# Shaping a minibinder against AmmeMemoRadiSam system protein A

The target is a bacterial protein, AmmeMemoRadiSam system protein A, or possibly one domain of it. Its site is a surface of strands, helices and loops that mixes hydrophobic and charged side chains.

Target sequence: MLDHADKAALLGLARRTLEAHLAGEGAPGLDRPGPALLEMKGAFVSLHREGALRGCIGQILADRPLCEIVARCAVSAACGDPRFPPVSAGELPLLELEISVLAPLRRIGDIEEIRVGVHGLYLVSGPHRGLLLPQVASEQGWDRRRFLEHTCRKAGAAPTAWREAETEIYVFEAEVFSESGLSRAARS

Starting binder, 85 residues: MSFLEKLKNHPFLSNFPDERLLDAFLEAAEESQGMDEEEMYEVFEKKIEELVAEGSDVLVAFAYDELTPEEYLRALFEFFLRFMQ

Co-folded model of the target and the binder:
């Protein structure tokens, strides 16, 4: 569980890394990161502009410390997301950063274990792999079946693939925090 | 400077954070020299499929979008080409 200082450090790192990248400078890193920030956890960095998605890239399988994943994913979300043009230095101040830190994935055998609003889904069906973050289902108002169907579609599989015996279904929780959310908490 | 050296020294690519995707693209570019873009894409696609078969999460590394893996991969390929020229 990340505390407030950990969340602030990660958001600050993500923003400073973007600022440095757009200025052609090296990544700033964190000075003496807390132990939670050195854990091997996956993460996604999301960028929103006036409430609309502007980029979202992550890494599920941690091969380096969480803080390093966040810094790298921040740059990818801003400048390496093929759905959007790269962010410019002038646009960066207009963006809100959001970080989703993933708890370990857990394979399930019963879809009744899925808790919409709590769990993200990761689905593997042969060559098809798809992931949706927990907040996606909540923001869309999906029930469990729709969440599964959309995760199948995300994987490039039929909407019913979750029913097949070969399909592996994983749940995971995420700690989701944003600059605006953390700023409001600090002021209160 | 060779084509591959030019790609490796490209200002954007030298700072691109996902080494797995970059390496796959550069390898595809090396193996497809003299081919058209569609042939190069097919080599790139195969490289990515090999990573996924080995358990890589590269095709699930984006969120909030309902693009299929094929659509994402095509967009990624065109993205690399655009910013490497």
């Amino acid at each position: 569980m990340l505390d407030h200082a950990d969340k602030a450090a990660l958001l600050g790192l993500a923003r400073r890394t973007l600022e440095a990248h757009l200025a052609g400078e090296g990544a700033p890193g964190l000075d003496r990161p807390g132990p939670a920030l050195l854990e091997m956890k996956g993460a996604f960095v999301s960028l929103h502009r006036e409430g609309a998605l502007r980029g979202c890239i992550g890494q599920i399988l941690a091969d380096r410390p969480l803080c390093e994943i966040v810094a790298r994913c921040a740059v990818s979300a801003a400048c390496g997301d093929p759905r959007f043009p790269p962010v410019s230095a002038g646009e960066l101040p207009l963006l809100e950063l959001e970080i989703s830190v993933l708890a370990p994935l857990r394979r399930i055998g019963d879809i009744e274990e899925i808790r919409v609003g709590v769990h993200g889904l990761y689905l593997v069906s042969g060559p098809h792999r798809g992931l949706l973050l927990p907040q996606v289902a909540s923001e869309q108002g999906w029930d469990r079946r729709r969440f599964l169907e959309h995760t199948c579609r995300k994987a490039g599989a039929a909407p019913t693939a979750w029913r097949e015996a070969e399909t592996e279904i994983y749940v995971f929780e995420a700690e989701v925090f944003s600059e605006s959310g953390l700023s409001r908490a600090a002021r209160s | 400077m060779s084509f591959l050296e030019k790609l490796k020294n490209h200002p954007f690519l030298s700072n691109f954070p996902d080494e797995r995707l970059l390496d796959a693209f550069l390898e595809a570019a090396e193996e497809s020299q003299g081919m058209d873009e569609e042939e190069m894409y097919e080599v790139f696609e195969k490289k990515i499929e090999e990573l996924v078969a080995e358990g890589s999460d590269v095709l699930v590394a984006f969120a909030y979008d309902e693009l299929t893996p094929e659509e994402y991969l095509r967009a990624l390929f065109e993205f690399f080409l655009r910013f490497m020229q």

All structures and outcomes here are computed rather than measured, so real binding may differ. Each round makes substitutions in the template, the best binder so far, which is replaced only when a variant improves on it.

## Round 1: Val52

Val52, in a binder helix, has no lasting contact with the target. What happens with histidine in its place?

Prediction: The variant is an equally good predicted binder, near enough, and the template stays. His52 hydrogen-bonds to the backbone of target Pro127 and engages target Arg129, while binder Phe79 lets go of target Gly80. Gains and losses may cancel.

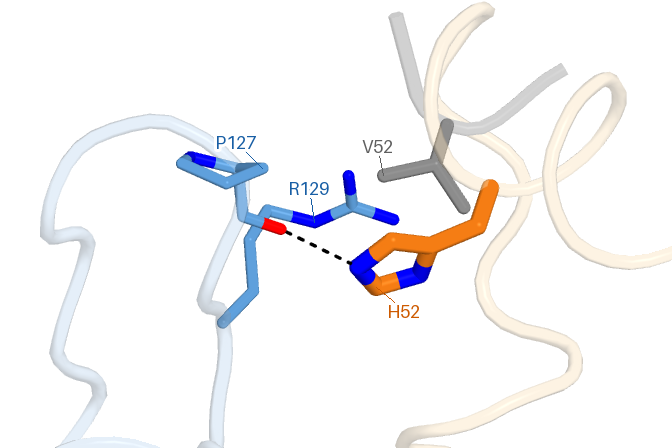
Histidine in place of Val52 near target Pro127 and Arg129, with the old side chain gray, the new one orange and target residues blue. Dashes in these pictures mark polar contacts in a single prediction; the text follows the consensus of the predictions, so the two can differ.

## Round 2: Asp57

Asp57, in the binder's long loop, hydrogen-bonds to the backbone of target Ile60 and Leu61 and rests against the latter. How does leucine in place of Asp57 fare?

Prediction: It makes a poorer predicted binder, with no reliable placement on the target. Leucine is similar in size, but its side chain cannot accept hydrogen bonds, which probably matters beside exposed backbone.

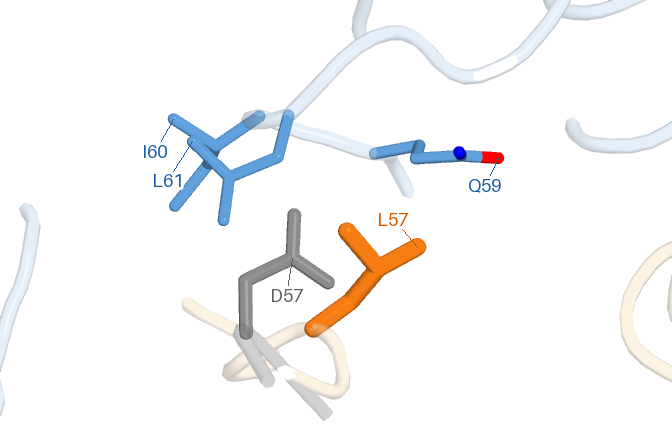
Leucine in place of Asp57, laid onto the earlier pose beside target Gln59, Ile60 and Leu61.

## Round 3: Val52

What about alanine in place of Val52, which holds on to nothing in the target?

Prediction: This is a poorer predicted binder, and its position is uncertain. Contacts do not explain why. Since histidine is tolerated, the binder may need some bulk here to support its own structure.

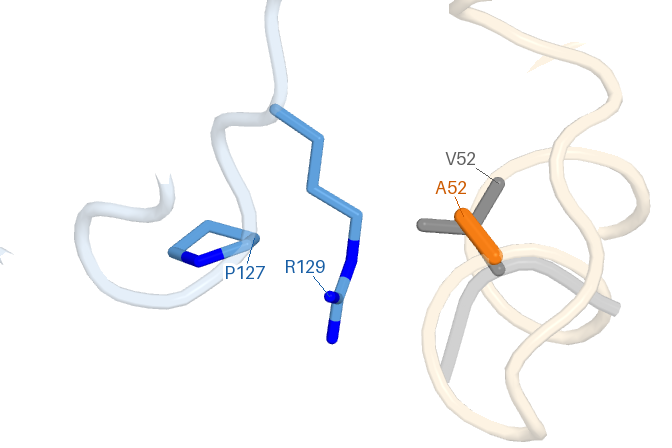
Alanine in place of Val52, with target Pro127 and Arg129.

## Round 4: Asp65

Loop residue Asp65 lies against target Arg83 and forms a salt bridge with it, while making a backbone hydrogen bond to target Lys154. What follows from isoleucine in place of Asp65?

Prediction: A poorer predicted binder results, without a convincing docked arrangement. Isoleucine offers no negative charge to these basic neighbors, a likely cause.

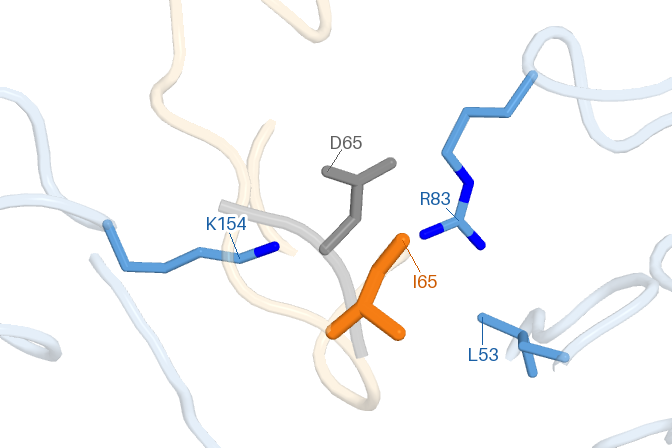
Isoleucine in place of Asp65, with target Leu53, Arg83 and Lys154.

## Round 5: Asp57

Asp57 still bonds to the backbone of target Ile60 and Leu61. What does valine in its place do?

Prediction: The valine variant is a poorer predicted binder and cannot be placed with confidence. Two differently shaped hydrophobic residues give the same result, suggesting that the polar group is what counts.

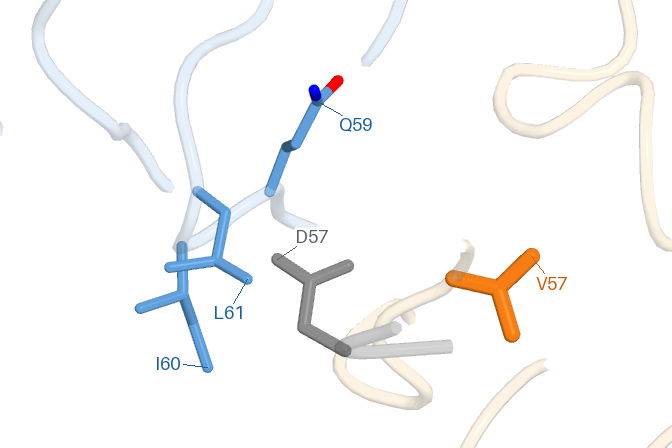
Valine in place of Asp57, overlaid on the earlier pose with target Gln59, Ile60 and Leu61.

## Round 6: Ala61 and Glu66

In the loop, Ala61 pairs backbone to backbone with target Gly58. Glu66 touches and hydrogen-bonds to target His150 and forms a salt bridge with target Arg153. What comes of leucine in place of Ala61 together with aspartate in place of Glu66?

Prediction: The pair gives a better predicted binder, which becomes the template. Leu61 keeps the backbone pairing and adds contact with target Ile60. Asp66 keeps the hydrogen bond and salt bridge and adds a backbone bond to Arg153. Nearby, binder Asp57 trades its bond with target Ile60 for one with target Tyr122. Extra hydrophobic contact and a shorter acid could both help, but neither is tested alone.

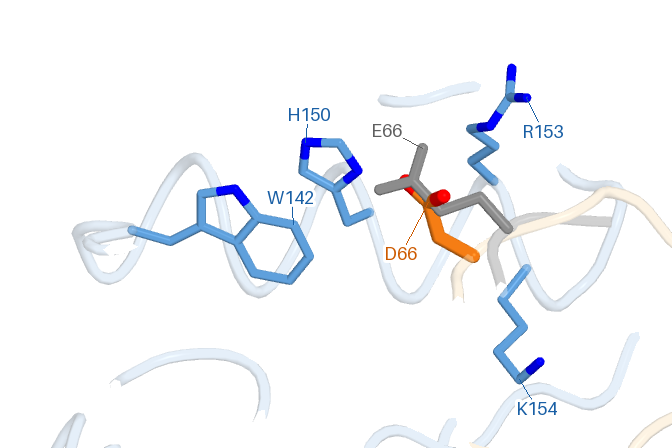
Aspartate in place of Glu66, among target Trp142, His150, Arg153 and Lys154.

## Round 7: Tyr64 and Ala75

Loop residue Tyr64 fills a pocket lined by target Ser46, His48, Leu53, Cys56, Gln135 and Val136, and hydrogen-bonds to target Glu139. Ala75, in the last helix, touches target Pro82. What is the effect of phenylalanine in place of Tyr64 and tyrosine in place of Ala75?

Prediction: Together they make a poorer predicted binder. Phe64 stays in the pocket but loses Glu139, and Tyr75 touches target Arg83 as well as Pro82. Binder Ala63 also loses its backbone pairing with target Cys56. The missing hydroxyl at 64 may be responsible, though added bulk at 75 could be too.

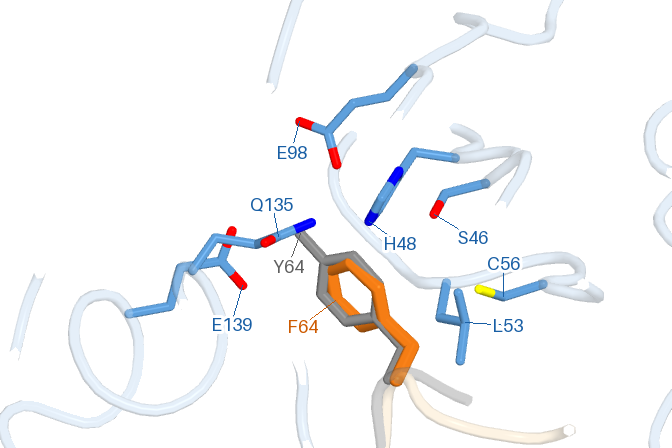
Phenylalanine in place of Tyr64, with target residues including His48, Leu53, Gln135 and Glu139.

## Round 8: Asp65 and Leu67

Asp65 now forms salt bridges with both target Arg83 and Lys154 and touches target Leu53. Its loop neighbor Leu67 leans on Arg83. How does the binder respond to leucine in place of Asp65 and lysine in place of Leu67?

Prediction: It is a far poorer predicted binder, and no trustworthy complex emerges. Removing an acid while adding a base probably sets up repulsion with this positive patch, although the two effects cannot be separated.

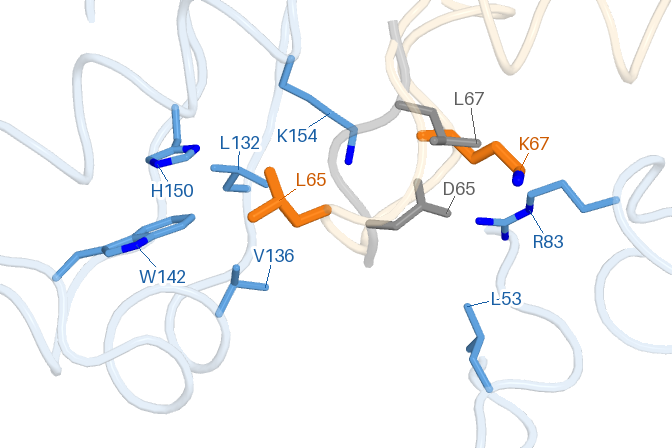
Leucine in place of Asp65 and lysine in place of Leu67, with target residues including Leu53, Arg83 and Lys154.

## Round 9: Phe12 and Ser14

In the binder's second helix, Phe12 touches target Gly80, and Ser14 makes a backbone hydrogen bond to target Arg72. Where do leucine in place of Phe12 and glutamine in place of Ser14 lead?

Prediction: They lead to a poorer predicted binder. It sits differently, with Leu12 against target Pro86 and Gln14 free of lasting contact. Binder Pro11, Asn15 and Pro17 also lose partners, so the substitutions seem to dislodge this whole stretch.

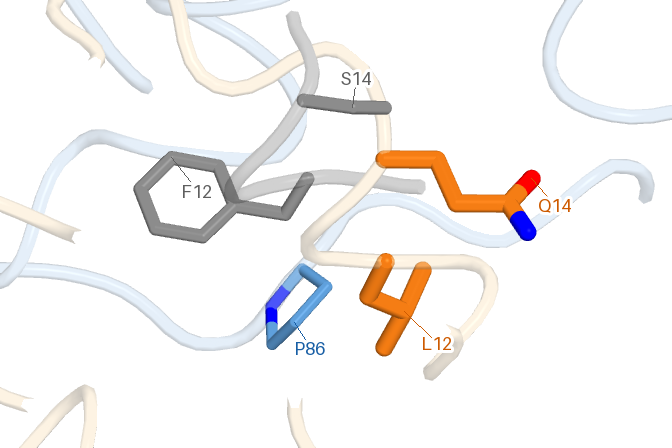
Leucine in place of Phe12 and glutamine in place of Ser14 near target Pro86, with the old binder laid onto the new pose.

## Round 10: Phe12

What does leucine in place of Phe12, the residue against target Gly80, do alone?

Prediction: Alone it yields a poorer predicted binder, with no dependable pose. The glutamine is therefore not needed for a setback. In this template, the ring may help seat the helix.

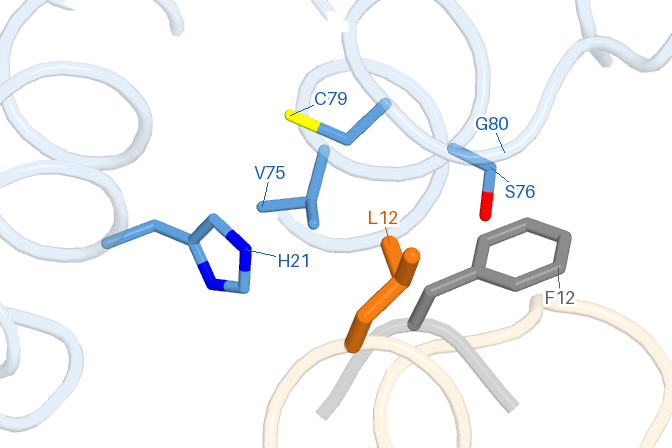
Leucine in place of Phe12, near target His21, Val75, Ser76, Cys79 and Gly80.

## Round 11: Tyr72

Binder Tyr72, in the last helix, lies against target Arg83 and hydrogen-bonds to it and to target Lys154. What changes with leucine in its place?

Prediction: The variant is a better predicted binder and is carried forward. Leu72 keeps the Arg83 contact without either hydrogen bond, and binder Asp57 settles against target Ile60 and Tyr122. A smaller, helix-friendly side chain may let the neighboring loop fit more easily.

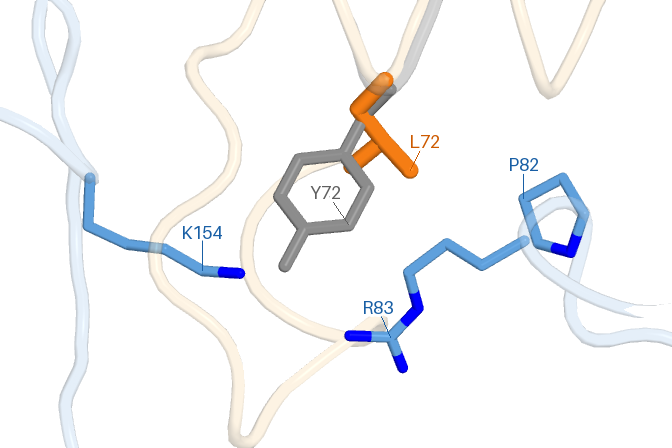
Leucine in place of Tyr72, beside target Pro82, Arg83 and Lys154.

## Round 12: Phe16

Phe16, in the loop after the second helix, only grazes target Arg72 and Ser76. What should we expect from glutamine in place of Phe16?

Prediction: The outcome is a poorer predicted binder. Gln16 finds no lasting partner, and binder Phe12, Pro17 and Asp57 each lose a contact. The ring may matter mainly for organizing the binder.

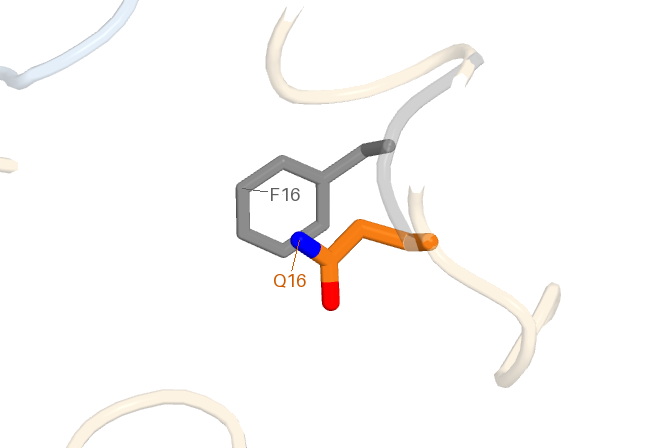
Glutamine in place of Phe16, with the old binder laid onto the new pose and no target residue near enough to draw.

## Round 13: Asp65

Asp65 bridges target Arg83 and Lys154 and touches target Leu53. How does glutamate in place of Asp65 compare?

Prediction: Despite the same charge, it is a poorer predicted binder. Glu65 retains only the Leu53 contact, and binder Asp66 loses its salt bridge with target Arg153. Taken with the hydrophobic variants, this suggests that the position needs both aspartate's charge and its short reach.

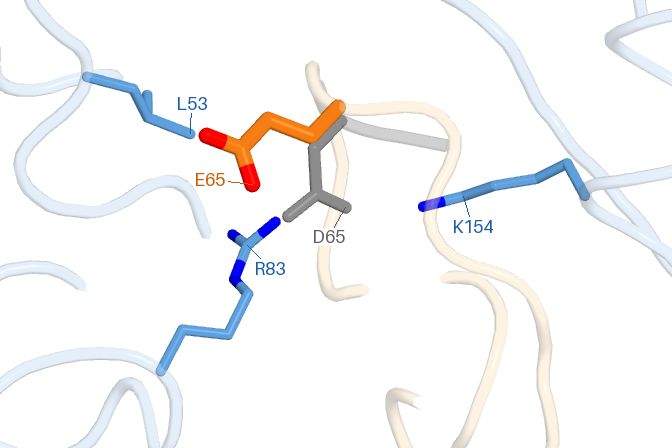
Glutamate in place of Asp65, with target Leu53, Arg83 and Lys154.

## Round 14: Leu67

Leu67 rests on target Arg83. What does serine in its place bring?

Prediction: Serine gives a better predicted binder, the new template. Ser67 leaves Arg83 and makes a backbone hydrogen bond to target Lys154, although binder Asp66 loses its bond to target His150. A small, uncharged polar residue may suit these charged surroundings and let the loop draw closer.

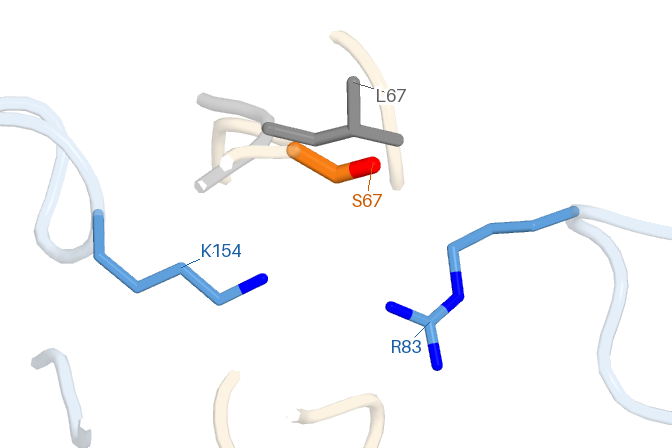
Serine in place of Leu67, near target Arg83 and Lys154.

## Round 15: Phe12

In the current template, Phe12 touches target Ser76 and Gly80 and makes a backbone hydrogen bond to Ser76. What does leucine in place of Phe12 do here?

Prediction: This time it is a better predicted binder, and Leu12 is kept. It touches only Gly80, while binder Pro11 gains target Val75, and binder Asn15 and Phe16 give up contacts. These shifts do not clearly explain the gain. The template has acquired Leu72 and Ser67 since round 10, so the substitution's value appears to depend on the rest of the binder.

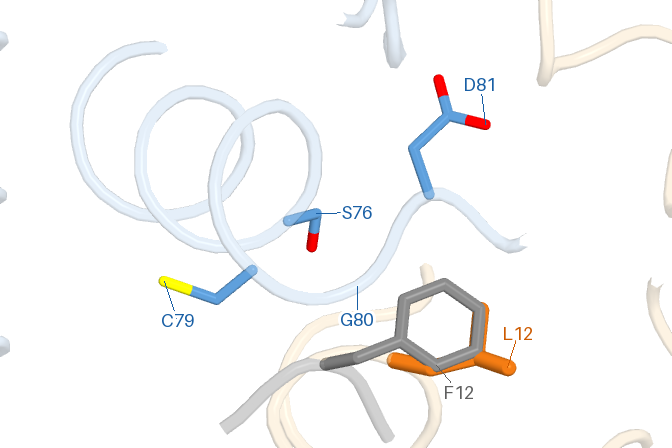
Leucine in place of Phe12, with target Ser76, Cys79, Gly80 and Asp81.

## Round 16: Pro11

Pro11, in the second helix, nestles against target Val75 and Cys79. How does leucine in place of Pro11 turn out?

Prediction: A poorer predicted binder emerges. Leu11 makes no lasting contact, binder Leu12 leaves target Gly80, and binder Ser14 and Asn15 leave target Arg72, though other contacts form nearby. Proline's rigid ring probably sets the local backbone shape.

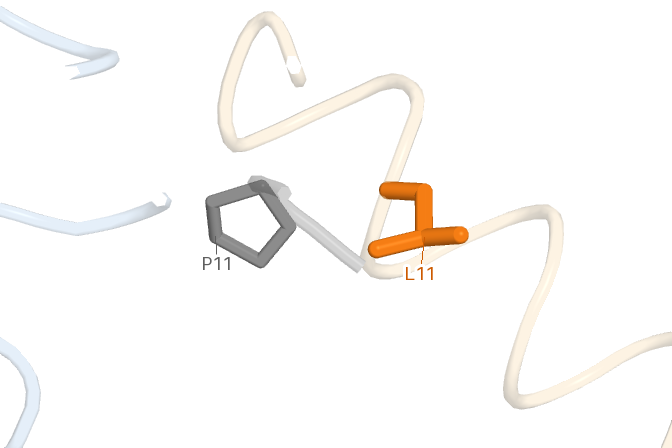
Leucine in place of Pro11, with the old binder overlaid on the new pose and no target residue within drawing range.

## Round 17: Ala53 and Glu78

Binder Ala53 and Glu78 sit in different helices, and neither regularly meets the target. What happens with glutamate in place of Ala53 and arginine in place of Glu78?

Prediction: The double variant is a poorer predicted binder. Glu53 just brushes target Pro127, and Arg78 stays clear of the target. Binder Pro11 and Leu12 lose their contacts while binder residues 15 to 17 gain some, hinting at an indirect effect.

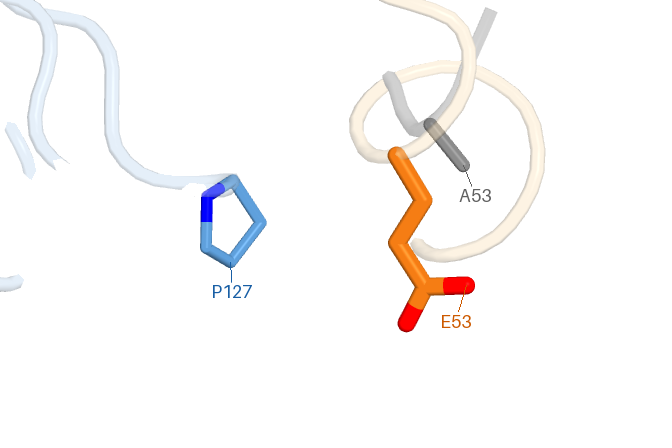
Glutamate in place of Ala53, near target Pro127.

## Round 18: Ala53

And glutamate in place of Ala53 alone, at a position with no regular target partner?

Prediction: It is neither a better nor a poorer predicted binder to any clear degree, so the template stands. Glu53 forms no lasting contact. The previous setback thus probably comes from Arg78, alone or in combination with Glu53.

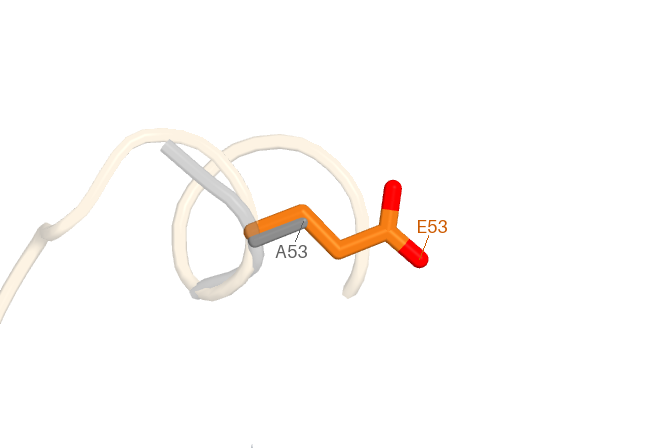
Glutamate in place of Ala53, with no target residue close enough to show.

## The resulting design

The best design is the template from round 15, carrying Leu12, Leu61, Asp66, Ser67 and Leu72. It is a far better predicted binder than the start, and its interface is modelled with confidence.

Final sequence: MSFLEKLKNHPLLSNFPDERLLDAFLEAAEESQGMDEEEMYEVFEKKIEELVAEGSDVLVLFAYDDSTPEELLRALFEFFLRFMQ

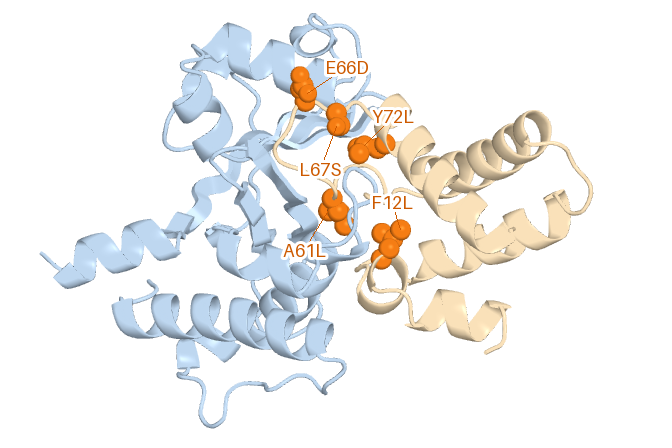
The final complex, with the target pale blue, the binder pale orange and side chains that differ from the start as orange spheres.

## What this target wants

The predictions favor an interface carried by the binder's long loop. Leu61 and Ala63 pair their backbones with target Gly58 and Cys56, while hydrophobic Val60 and Phe62 meet target Tyr122 and Pro82, respectively. Tyr64 fills the pocket and bonds to target Glu139, though its hydroxyl is never tested alone. The clearest preferences are for aspartate at 57, finally beside target Tyr122 and Arg129, and at 65, between target Arg83 and Lys154.

Around that core, the predictions favor small, polar serine at 67 and leucine at 72. At the second contact patch they favor rigid Pro11 against target Val75 and Cys79, with Phe16 retained and leucine at 12 only in the later template.

They disfavor hydrophobic residues at 57 or 65, a longer acid at 65, alanine at 52 and, less certainly, positive charge at 67 or 78.